The starting design is a 94-residue helical minibinder, modelled against a bacterial toxin of the BrnT family.

Target sequence: MADFQNDEGHLEFTWDPNKATSNESKHGVSFEEASTVFRDPLARIFDNEIHSIEEPREIIIGHSTRNRLLLVCFTERGNKPHIFSARPATRRERQDYERHTWL

Starting binder: NEKIRKDYIKFKKKFRKDFEKSKEMTQKEFDKLFEKTTKELYKVYLEVKKAYGVSPELEKQMKELRKNSGTFSELTFVLMKRIMQKLYAILFNN

Modelled complex:
Amino acid sequence: MADFQNDEGHLEFTWDPNKATSNESKHGVSFEEASTVFRDPLARIFDNEIHSIEEPREIIIGHSTRNRLLLVCFTERGNKPHIFSARPATRRERQDYERHTWL
Amino acid sequence: NEKIRKDYIKFKKKFRKDFEKSKEMTQKEFDKLFEKTTKELYKVYLEVKKAYGVSPELEKQMKELRKNSGTFSELTFVLMKRIMQKLYAILFNN
Repeated sequence: MADFQNDEGHLEFTWDPNKATSNESKHGVSFEEASTVFRDPLARIFDNEIHSIEEPREIIIGHSTRNRLLLVCFTERGNKPHIFSARPATRRERQDYERHTWL
Repeated sequence: NEKIRKDYIKFKKKFRKDFEKSKEMTQKEFDKLFEKTTKELYKVYLEVKKAYGVSPELEKQMKELRKNSGTFSELTFVLMKRIMQKLYAILFNN
């Protein structure tokens, strides 16, 4: 398990390095980029707890620092987000996101 | 009522502006901003609770945010955004 420091040197995230490599190969999204979504003040969060009572999975949708709308799947592990996967939002997901855009 | 919606919109605009600058802040400045923002959110939350009521889950989440508002973390920021989303739904989706 790997810890990731943000631009200010804090250990703010964890993830499995093998999942990070696989995810980048499959979806073209690094977990480093995915982590930047968490600081998007307009990001939206959804619960996805149906299949993991011990580690409830959540989804955050928002823009990365590369200005891509990403869907990032994570859980709370200790006091940090643990990232499982990240991918670009589908057209339907972008439309849903834009319908709830704030002023 | 329309005043509560205006108060929420004012809060949201300040929230966006304040946290767009967060990359330039020290950890101490982050913590202070987050604590202040939690207090401001709580005021809007109380207006919404009084006028419309809130679910037990939302009440628990707001209590948890206030308990943890002294130190910024990515998870407490997620919690804050989740509370804002629920307040928005109460105010604008009815």

Every structure and binding effect described here is predicted by computation, not measured.

Two binder helices supply most of the interface. Along helix 4, E74 forms a salt bridge with target R39, L75 and V78 provide nonpolar packing, K81 and Q85 hydrogen-bond to the target's backbone, and R82 pairs with target D47 and E58. Helix 1 covers target P41, L42, W102 and L103.

Each mutant is made from, and compared with, the best design so far, called the template. Residues belong to the binder unless identified as the target's.

## Mutant 1: R16L/F30K

R16 in helix 1 rests on target L42, and F30 in helix 2 on target R39. Swapping in R16L/F30K is predicted to leave an about equally good binder, so the template stays. L16 adds contact with target P41, but K30 puts a positive charge beside target R39, and R82 loses its bridge to target D47. Gains and costs may cancel.

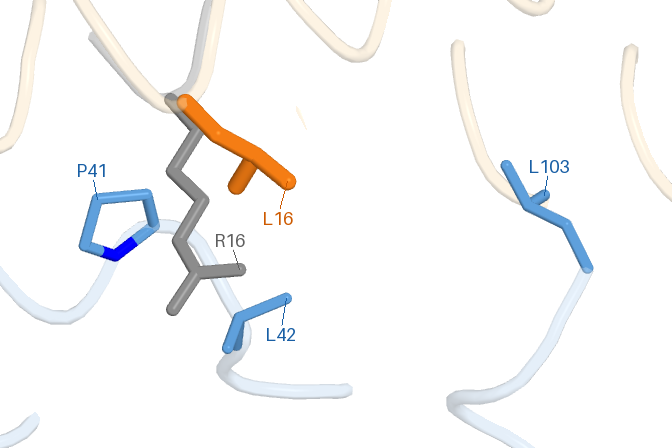
R16L beside target P41, L42 and L103, with the old side chain gray, the new one orange and target residues blue. Dashes in these pictures mark polar contacts in a single prediction; the description keeps to bonds found in a majority of the models.

## Mutant 2: F15M/K81F

F15 and K81 both touch target P41, and K81 also hydrogen-bonds to the backbone of target F38 and D40. The predicted effect of F15M/K81F is that binding gets much weaker. No reliable complex emerges. Phenylalanine cannot donate lysine's hydrogen bonds, which makes K81F the natural suspect, though F15M may contribute.

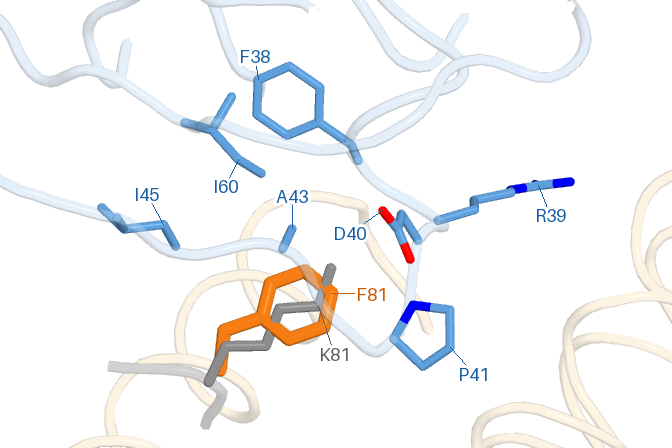
K81F with target F38, D40, P41 and I45.

## Mutant 3: Q27N/E74F/Q85L

Q27 in helix 2 has no steady partner, E74 pairs with target R39, and Q85 bonds to the backbone of target I45. Were the binder to take on Q27N/E74F/Q85L, the predicted result would be a large loss of binding. Its placement becomes uncertain, plausibly because two polar anchors turn nonpolar at once.

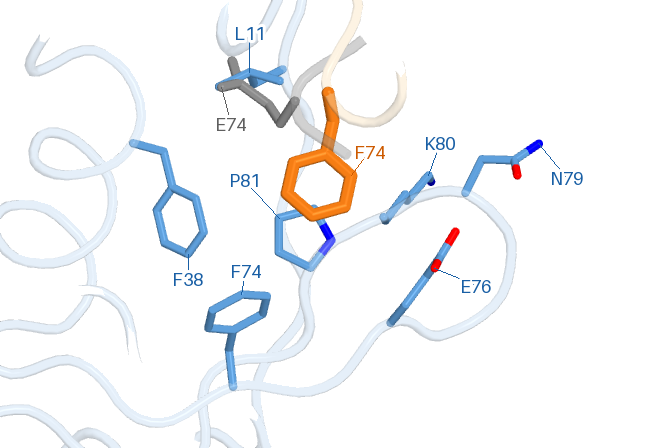
E74F with target F38, E76, N79 and P81.

## Mutant 4: Y8L/F15L

In helix 1, Y8 grazes target W102 and F15 lies against target P41. With Y8L/F15L swapped in, the design is expected to bind about as well, and the template is unchanged. L8 makes no lasting contact, while L15 still covers target P41, suggesting that a ring is unnecessary there. K81 gains contact with target A43 but loses its bond to target D40.

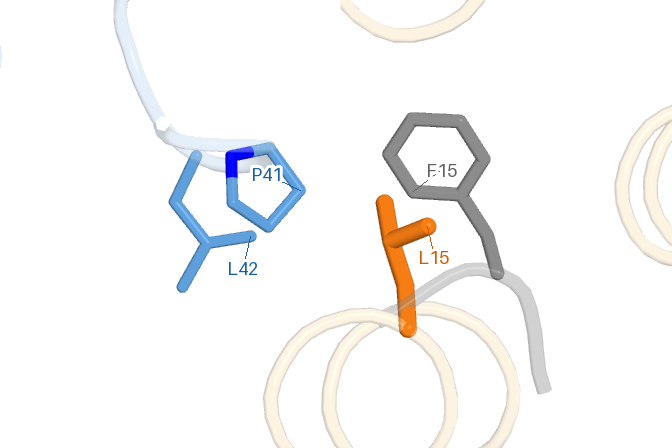
F15L beside target P41 and L42.

## Mutant 5: M25R/R82H

M25 lies in a loop without steady target contact, while R82 rests on target I45 and pairs with target D47 and E58. The predicted effect of M25R/R82H is far weaker binding. The complex is too uncertain to read. A short, mostly neutral histidine ring may fit this acidic patch poorly, but M25R cannot be excluded.

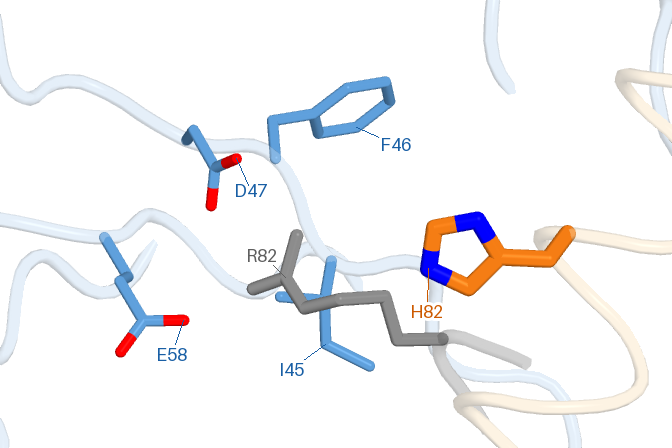
R82H, overlaid on the earlier design's pose, with target I45, D47 and E58.

## Mutant 6: R16V/K23L

R16 touches target L42, and K23, further along helix 1, only brushes target T65. Were the binder to take on R16V/K23L, the result would be a large improvement in predicted binding. This mutant becomes the template.

V16 keeps the contact with target L42, and L23 settles against target R39. Leucine may suit the arginine's hydrocarbon stem better than a like-charged lysine does, and valine is a natural partner for leucine. The two contributions cannot be separated.

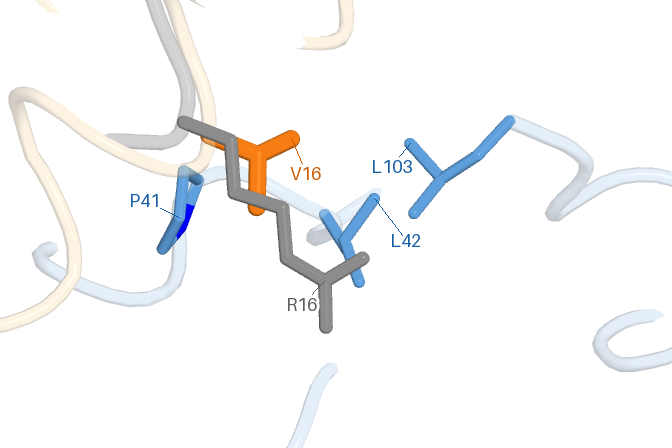
R16V beside target P41, L42 and L103.

## Mutant 7: V16L/Q85F

V16 meets target L42, while Q85 lies against target R44 and bonds to the backbone of target I45. Swapping in V16L/Q85F is predicted to leave a much weaker binder. L16 adds contact with target P41, and F85 still touches target R44 but cannot make the hydrogen bond. Since leucine at 16 seemed tolerable in mutant 1, the missing bond is the likelier cause.

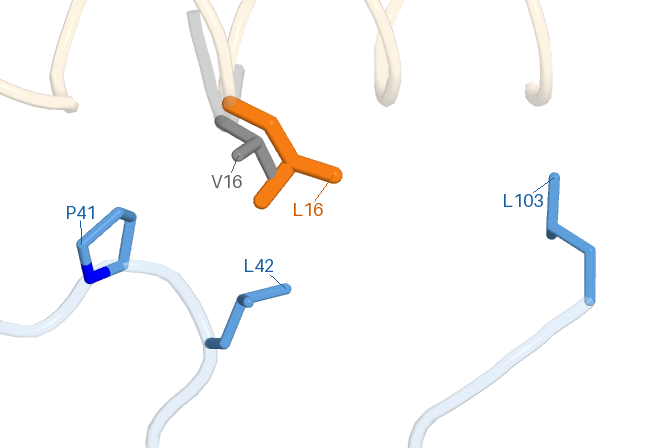
V16L beside target P41, L42 and L103.

## Mutant 8: V16I/L75K

V16 sits on target L42, and L75 nestles among target E76, N79, K80 and P81. The expected effect of V16I/L75K is that binding weakens sharply. I16 retains its contact. K75 gains a hydrogen bond to the backbone of target G78 but keeps only target N79 among its former partners. That bond probably fails to repay the lost packing.

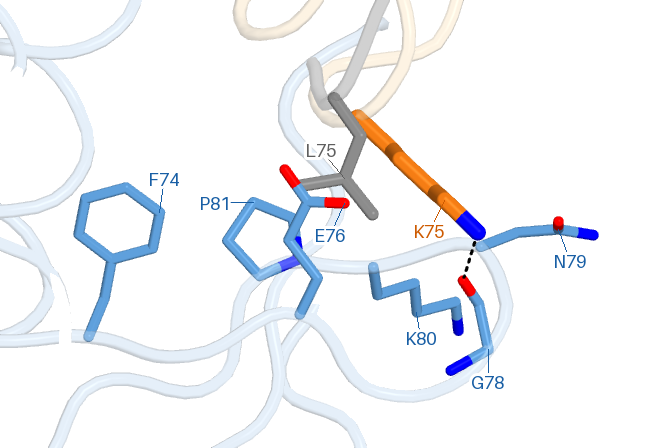
L75K with target E76, G78, N79, K80 and P81.

## Mutant 9: F19W/E74D/L75Y

F19 touches target P41, E74 bridges to target R39, and L75 sits against target E76 and N79 through P81. Taking on F19W/E74D/L75Y would bring a large predicted loss of binding. The binder finds no dependable placement. Aspartate keeps the charge but shortens its reach, and the two enlarged side chains may crowd the interface.

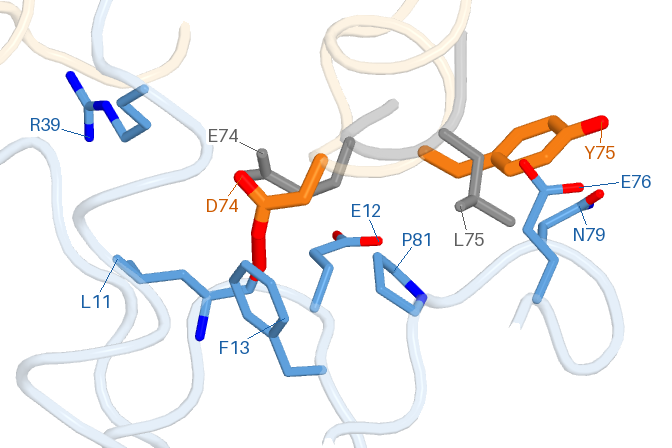
E74D/L75Y with target F13, R39, E76, N79 and P81.

## Mutant 10: L23E/T26S/E74Y

L23 and E74 both engage target R39, while loop residue T26 has no steady contact. Swapping in L23E/T26S/E74Y is expected to leave a far weaker binder.

E23 only skims target R39 and T65, S26 stays uninvolved, and Y74 packs broadly without a salt bridge. S22 and K81 lose hydrogen bonds to the target's backbone, and F72 leaves target R39. The whole arrangement around that arginine seems to loosen.

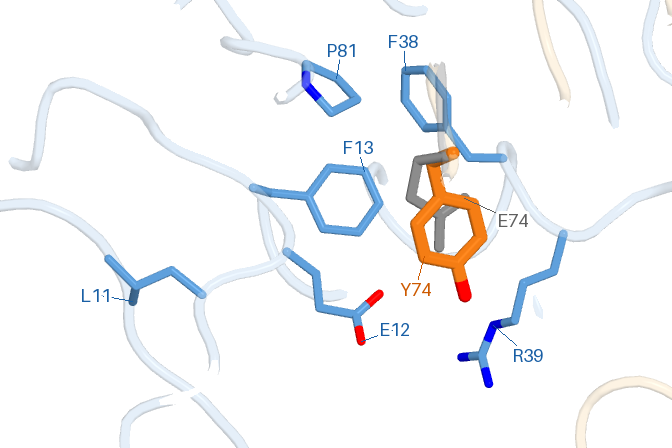
E74Y with target E12, F13, F38, R39 and P81.

## Mutant 11: L23G/R82K

L23 leans on target R39, and R82 pairs with target D47 and E58. The computed effect of L23G/R82K is that binding gets neither stronger nor weaker, so the template stands. G23 makes no steady contact, and S22 loses its backbone bond to target R39. K82 now bridges to target E58 and E76. Either leucine at 23 matters little, or the lysine offsets its removal.

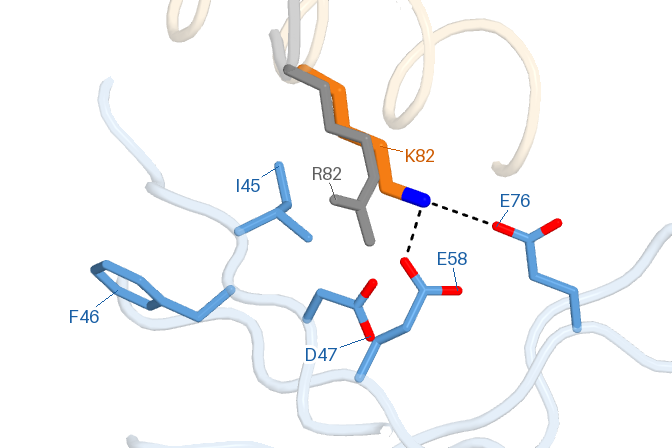
R82K with target I45, D47, E58 and E76.

## Mutant 12: S22Y/T26Y/Q85H

S22 and Q85 bond to the backbone of target R39 and I45, respectively, while T26 has no regular partner. Were the binder to take on S22Y/T26Y/Q85H, predicted binding would fall steeply. There is no trustworthy pose to inspect. Tyrosine may be too bulky for serine's place, and histidine may not reproduce glutamine's bonding geometry.

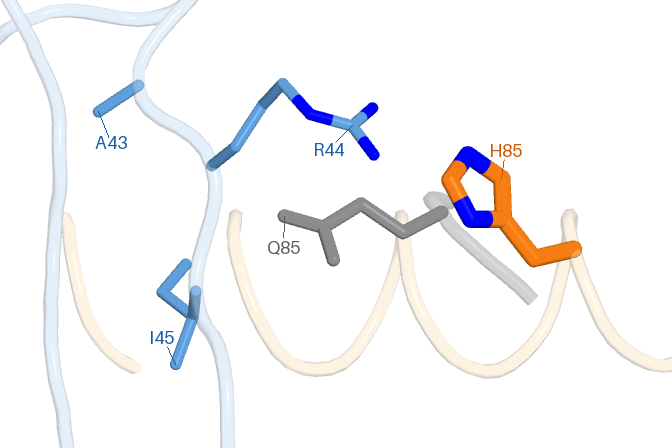
Q85H, overlaid on the earlier design's pose, with target A43, R44 and I45.

## Mutant 13: R82K/Y88E

R82 bridges to target D47 and E58, and Y88, further along helix 4, hardly reaches target W102. Swapping in R82K/Y88E is predicted to leave a stronger binder, and both mutations enter the template.

K82 keeps target I45 and E58 as partners. E88 now lies against target W102, as do Y8, I9 and F92, although S22 loses its backbone bond to target R39. Enclosing the large tryptophan ring plausibly explains the gain, but neither mutation is tested alone.

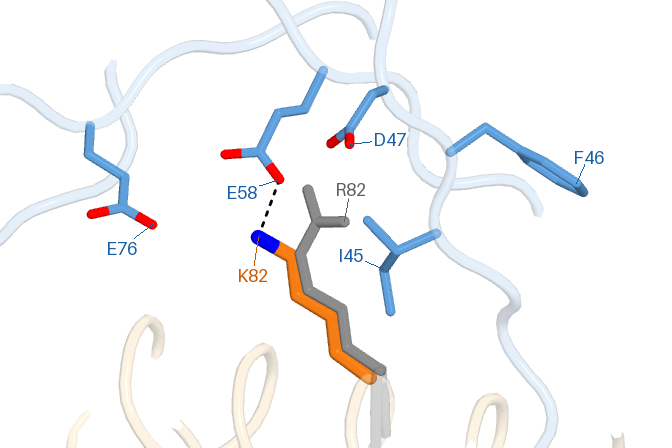
R82K beside target I45, F46, D47, E58 and E76.

## Mutant 14: Y8I/F30L/F77D

Y8 touches target W102, while F30 and F77 flank target R39. The predicted effect of Y8I/F30L/F77D is much weaker binding. The modelled complex is unreliable. Three aromatic rings disappear together, and although aspartate could attract arginine, burying its charge at 77 may cost more than it returns.

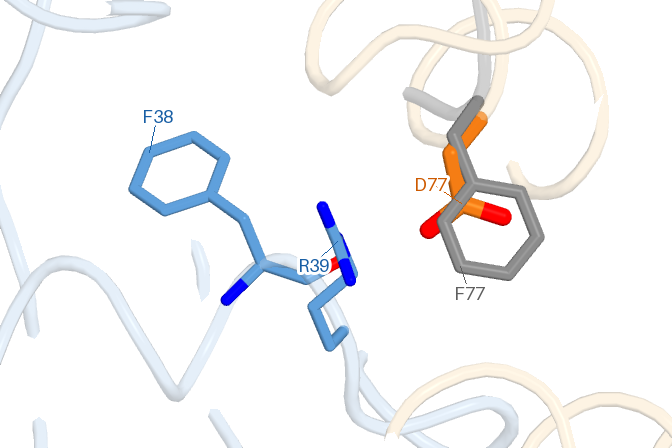
F77D, overlaid on the earlier design's pose, with target F38 and R39.

## Mutant 15: R5K/K12H

R5 has no steady contact, whereas K12 lies along target W102 and L103 and bonds to the tryptophan's backbone. Were the binder to take on R5K/K12H, the expected result would be a loss of binding. K5 remains uninvolved and H12 keeps only target L103, suggesting that lysine's reach matters. Other contacts shift too, with K81 losing its bond to target F38.

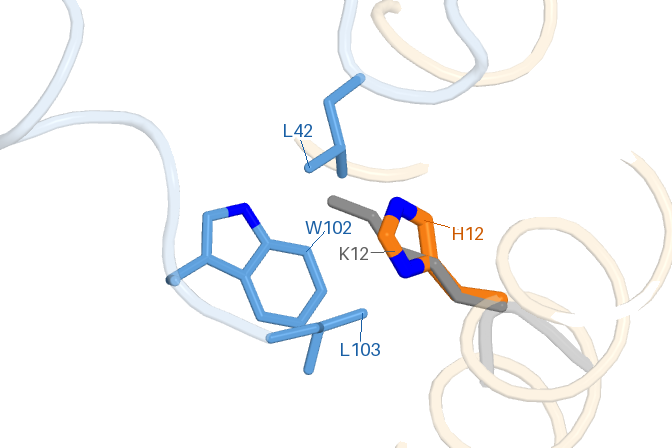
K12H with target L42, W102 and L103.

## Mutant 16: F72M/K81E

Loop residue F72 touches target R39, and K81 bonds to the backbone of target F38 and D40. Swapping in F72M/K81E is predicted to leave a much weaker binder. No convincing pose results. Glutamate cannot donate hydrogen bonds to carbonyl oxygens, so this result, like mutant 2, points toward a need for lysine's amino group, without isolating it.

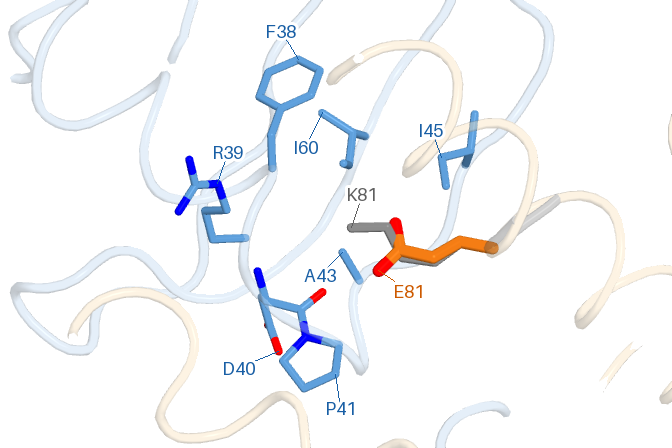
K81E, overlaid on the earlier design's pose, with target F38, D40, P41 and I45.

## Mutant 17: E74M/K82E/F92M

E74 and K82 form salt bridges with target R39 and E58, respectively, and F92 touches target W102. The expected effect of E74M/K82E/F92M is that binding gets weaker. All three positions still pack against the target, but both bridges vanish and E82 faces the like-charged target E58. Poorer charge matching probably contributes. The drop is milder than in mutant 5, so charge alone is unlikely to explain that earlier result.

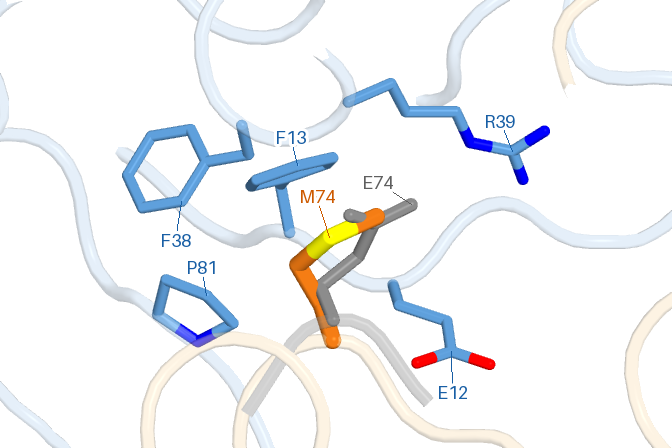
E74M with target E12, F13, F38, R39 and P81.

## Mutant 18: D7K/L23F/F30L

D7 in helix 1 has no steady partner, while L23 and F30 both touch target R39. Were the binder to take on D7K/L23F/F30L, predicted binding would improve, and all three mutations carry forward.

F23 spreads across target T36, R39 and T65, while L30 only grazes the arginine and K7 makes no lasting contact. S22 gains a hydrogen bond to target R39, and V16 and F77 reach target P41. The broader ring at 23 is a plausible contributor, perhaps helped by the smaller residue at 30.

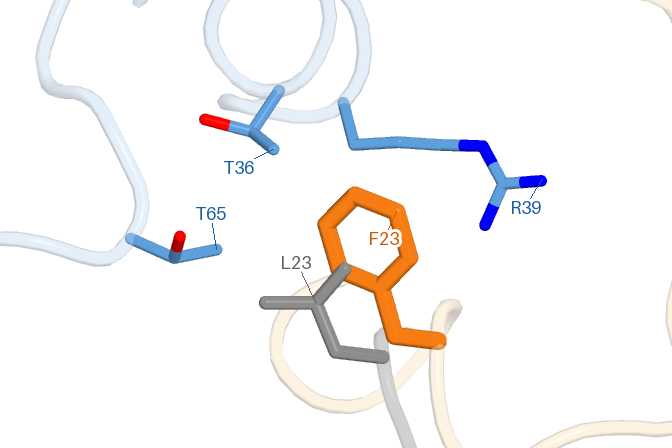
L23F with target T36, R39 and T65.

## Mutant 19: E74Y/L75I

E74 pairs with target R39 despite the nearby negative charge of target E12, and L75 contacts target E76 and N79 through P81. Swapping in E74Y/L75I is expected to leave a weaker binder.

Y74 hydrogen-bonds to target E12 and R39, I75 keeps leucine's partners, and K82 trades target E76 for target D47. These favorable-looking contacts do not readily explain the loss, though neutral hydrogen bonds may be a poor exchange for the salt bridge.

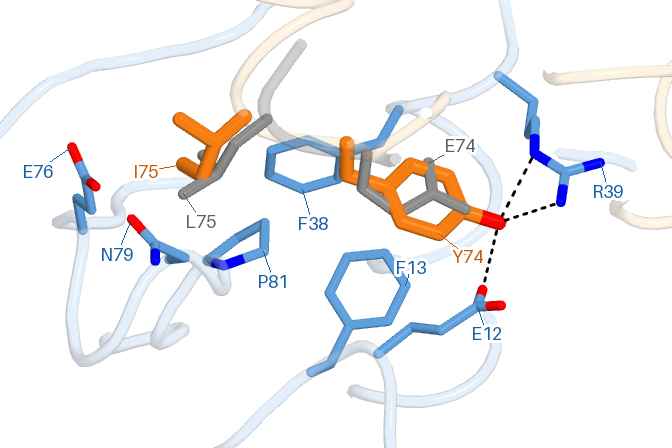
E74Y/L75I with target E12, F13, R39, E76, N79 and P81.

## What the target wants from a binder

The best design overall is mutant 18, predicted to bind far better than the start. It carries D7K/R16V/K23F/F30L/R82K/Y88E.

Final binder: NEKIRKKYIKFKKKFVKDFEKSFEMTQKELDKLFEKTTKELYKVYLEVKKAYGVSPELEKQMKELRKNSGTFSELTFVLMKKIMQKLEAILFNN

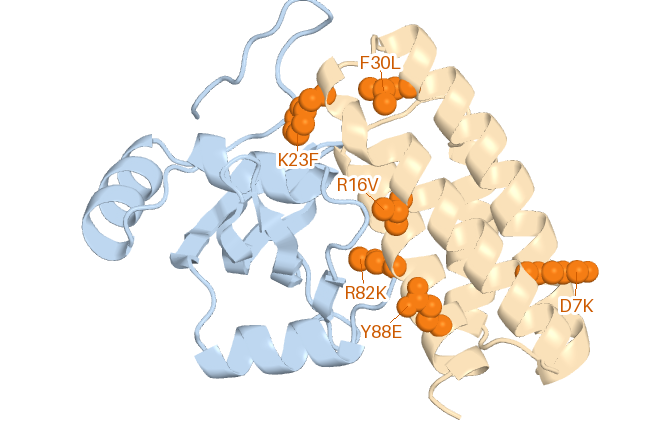
The final complex, with the target pale blue, the binder pale orange and side chains that differ from the start as orange spheres.

The predictions favor a helix 4 with well-matched polar groups: glutamate at 74 for target R39, lysine at 81 for the backbone of target F38 and D40, lysine or arginine at 82 for the acids around target E58, and glutamine at 85 for the backbone of target I45. Among these, L75, F77 and the never-varied V78 supply nonpolar packing.

Along helix 1, they favor nonpolar side chains at 15 and 16 over target P41 and L42, with a small serine at 22 and phenylalanine at 23 beside target R39. Target W102 appears best enclosed from both helices, by Y8, I9, K12, E88 and F92.

The predictions argue against trading the polar anchors for rings or opposite charges, placing charge at 75 or 77, adding bulk at 22, or shortening K12. Because every mutant combines mutations, each single-position preference remains an inference.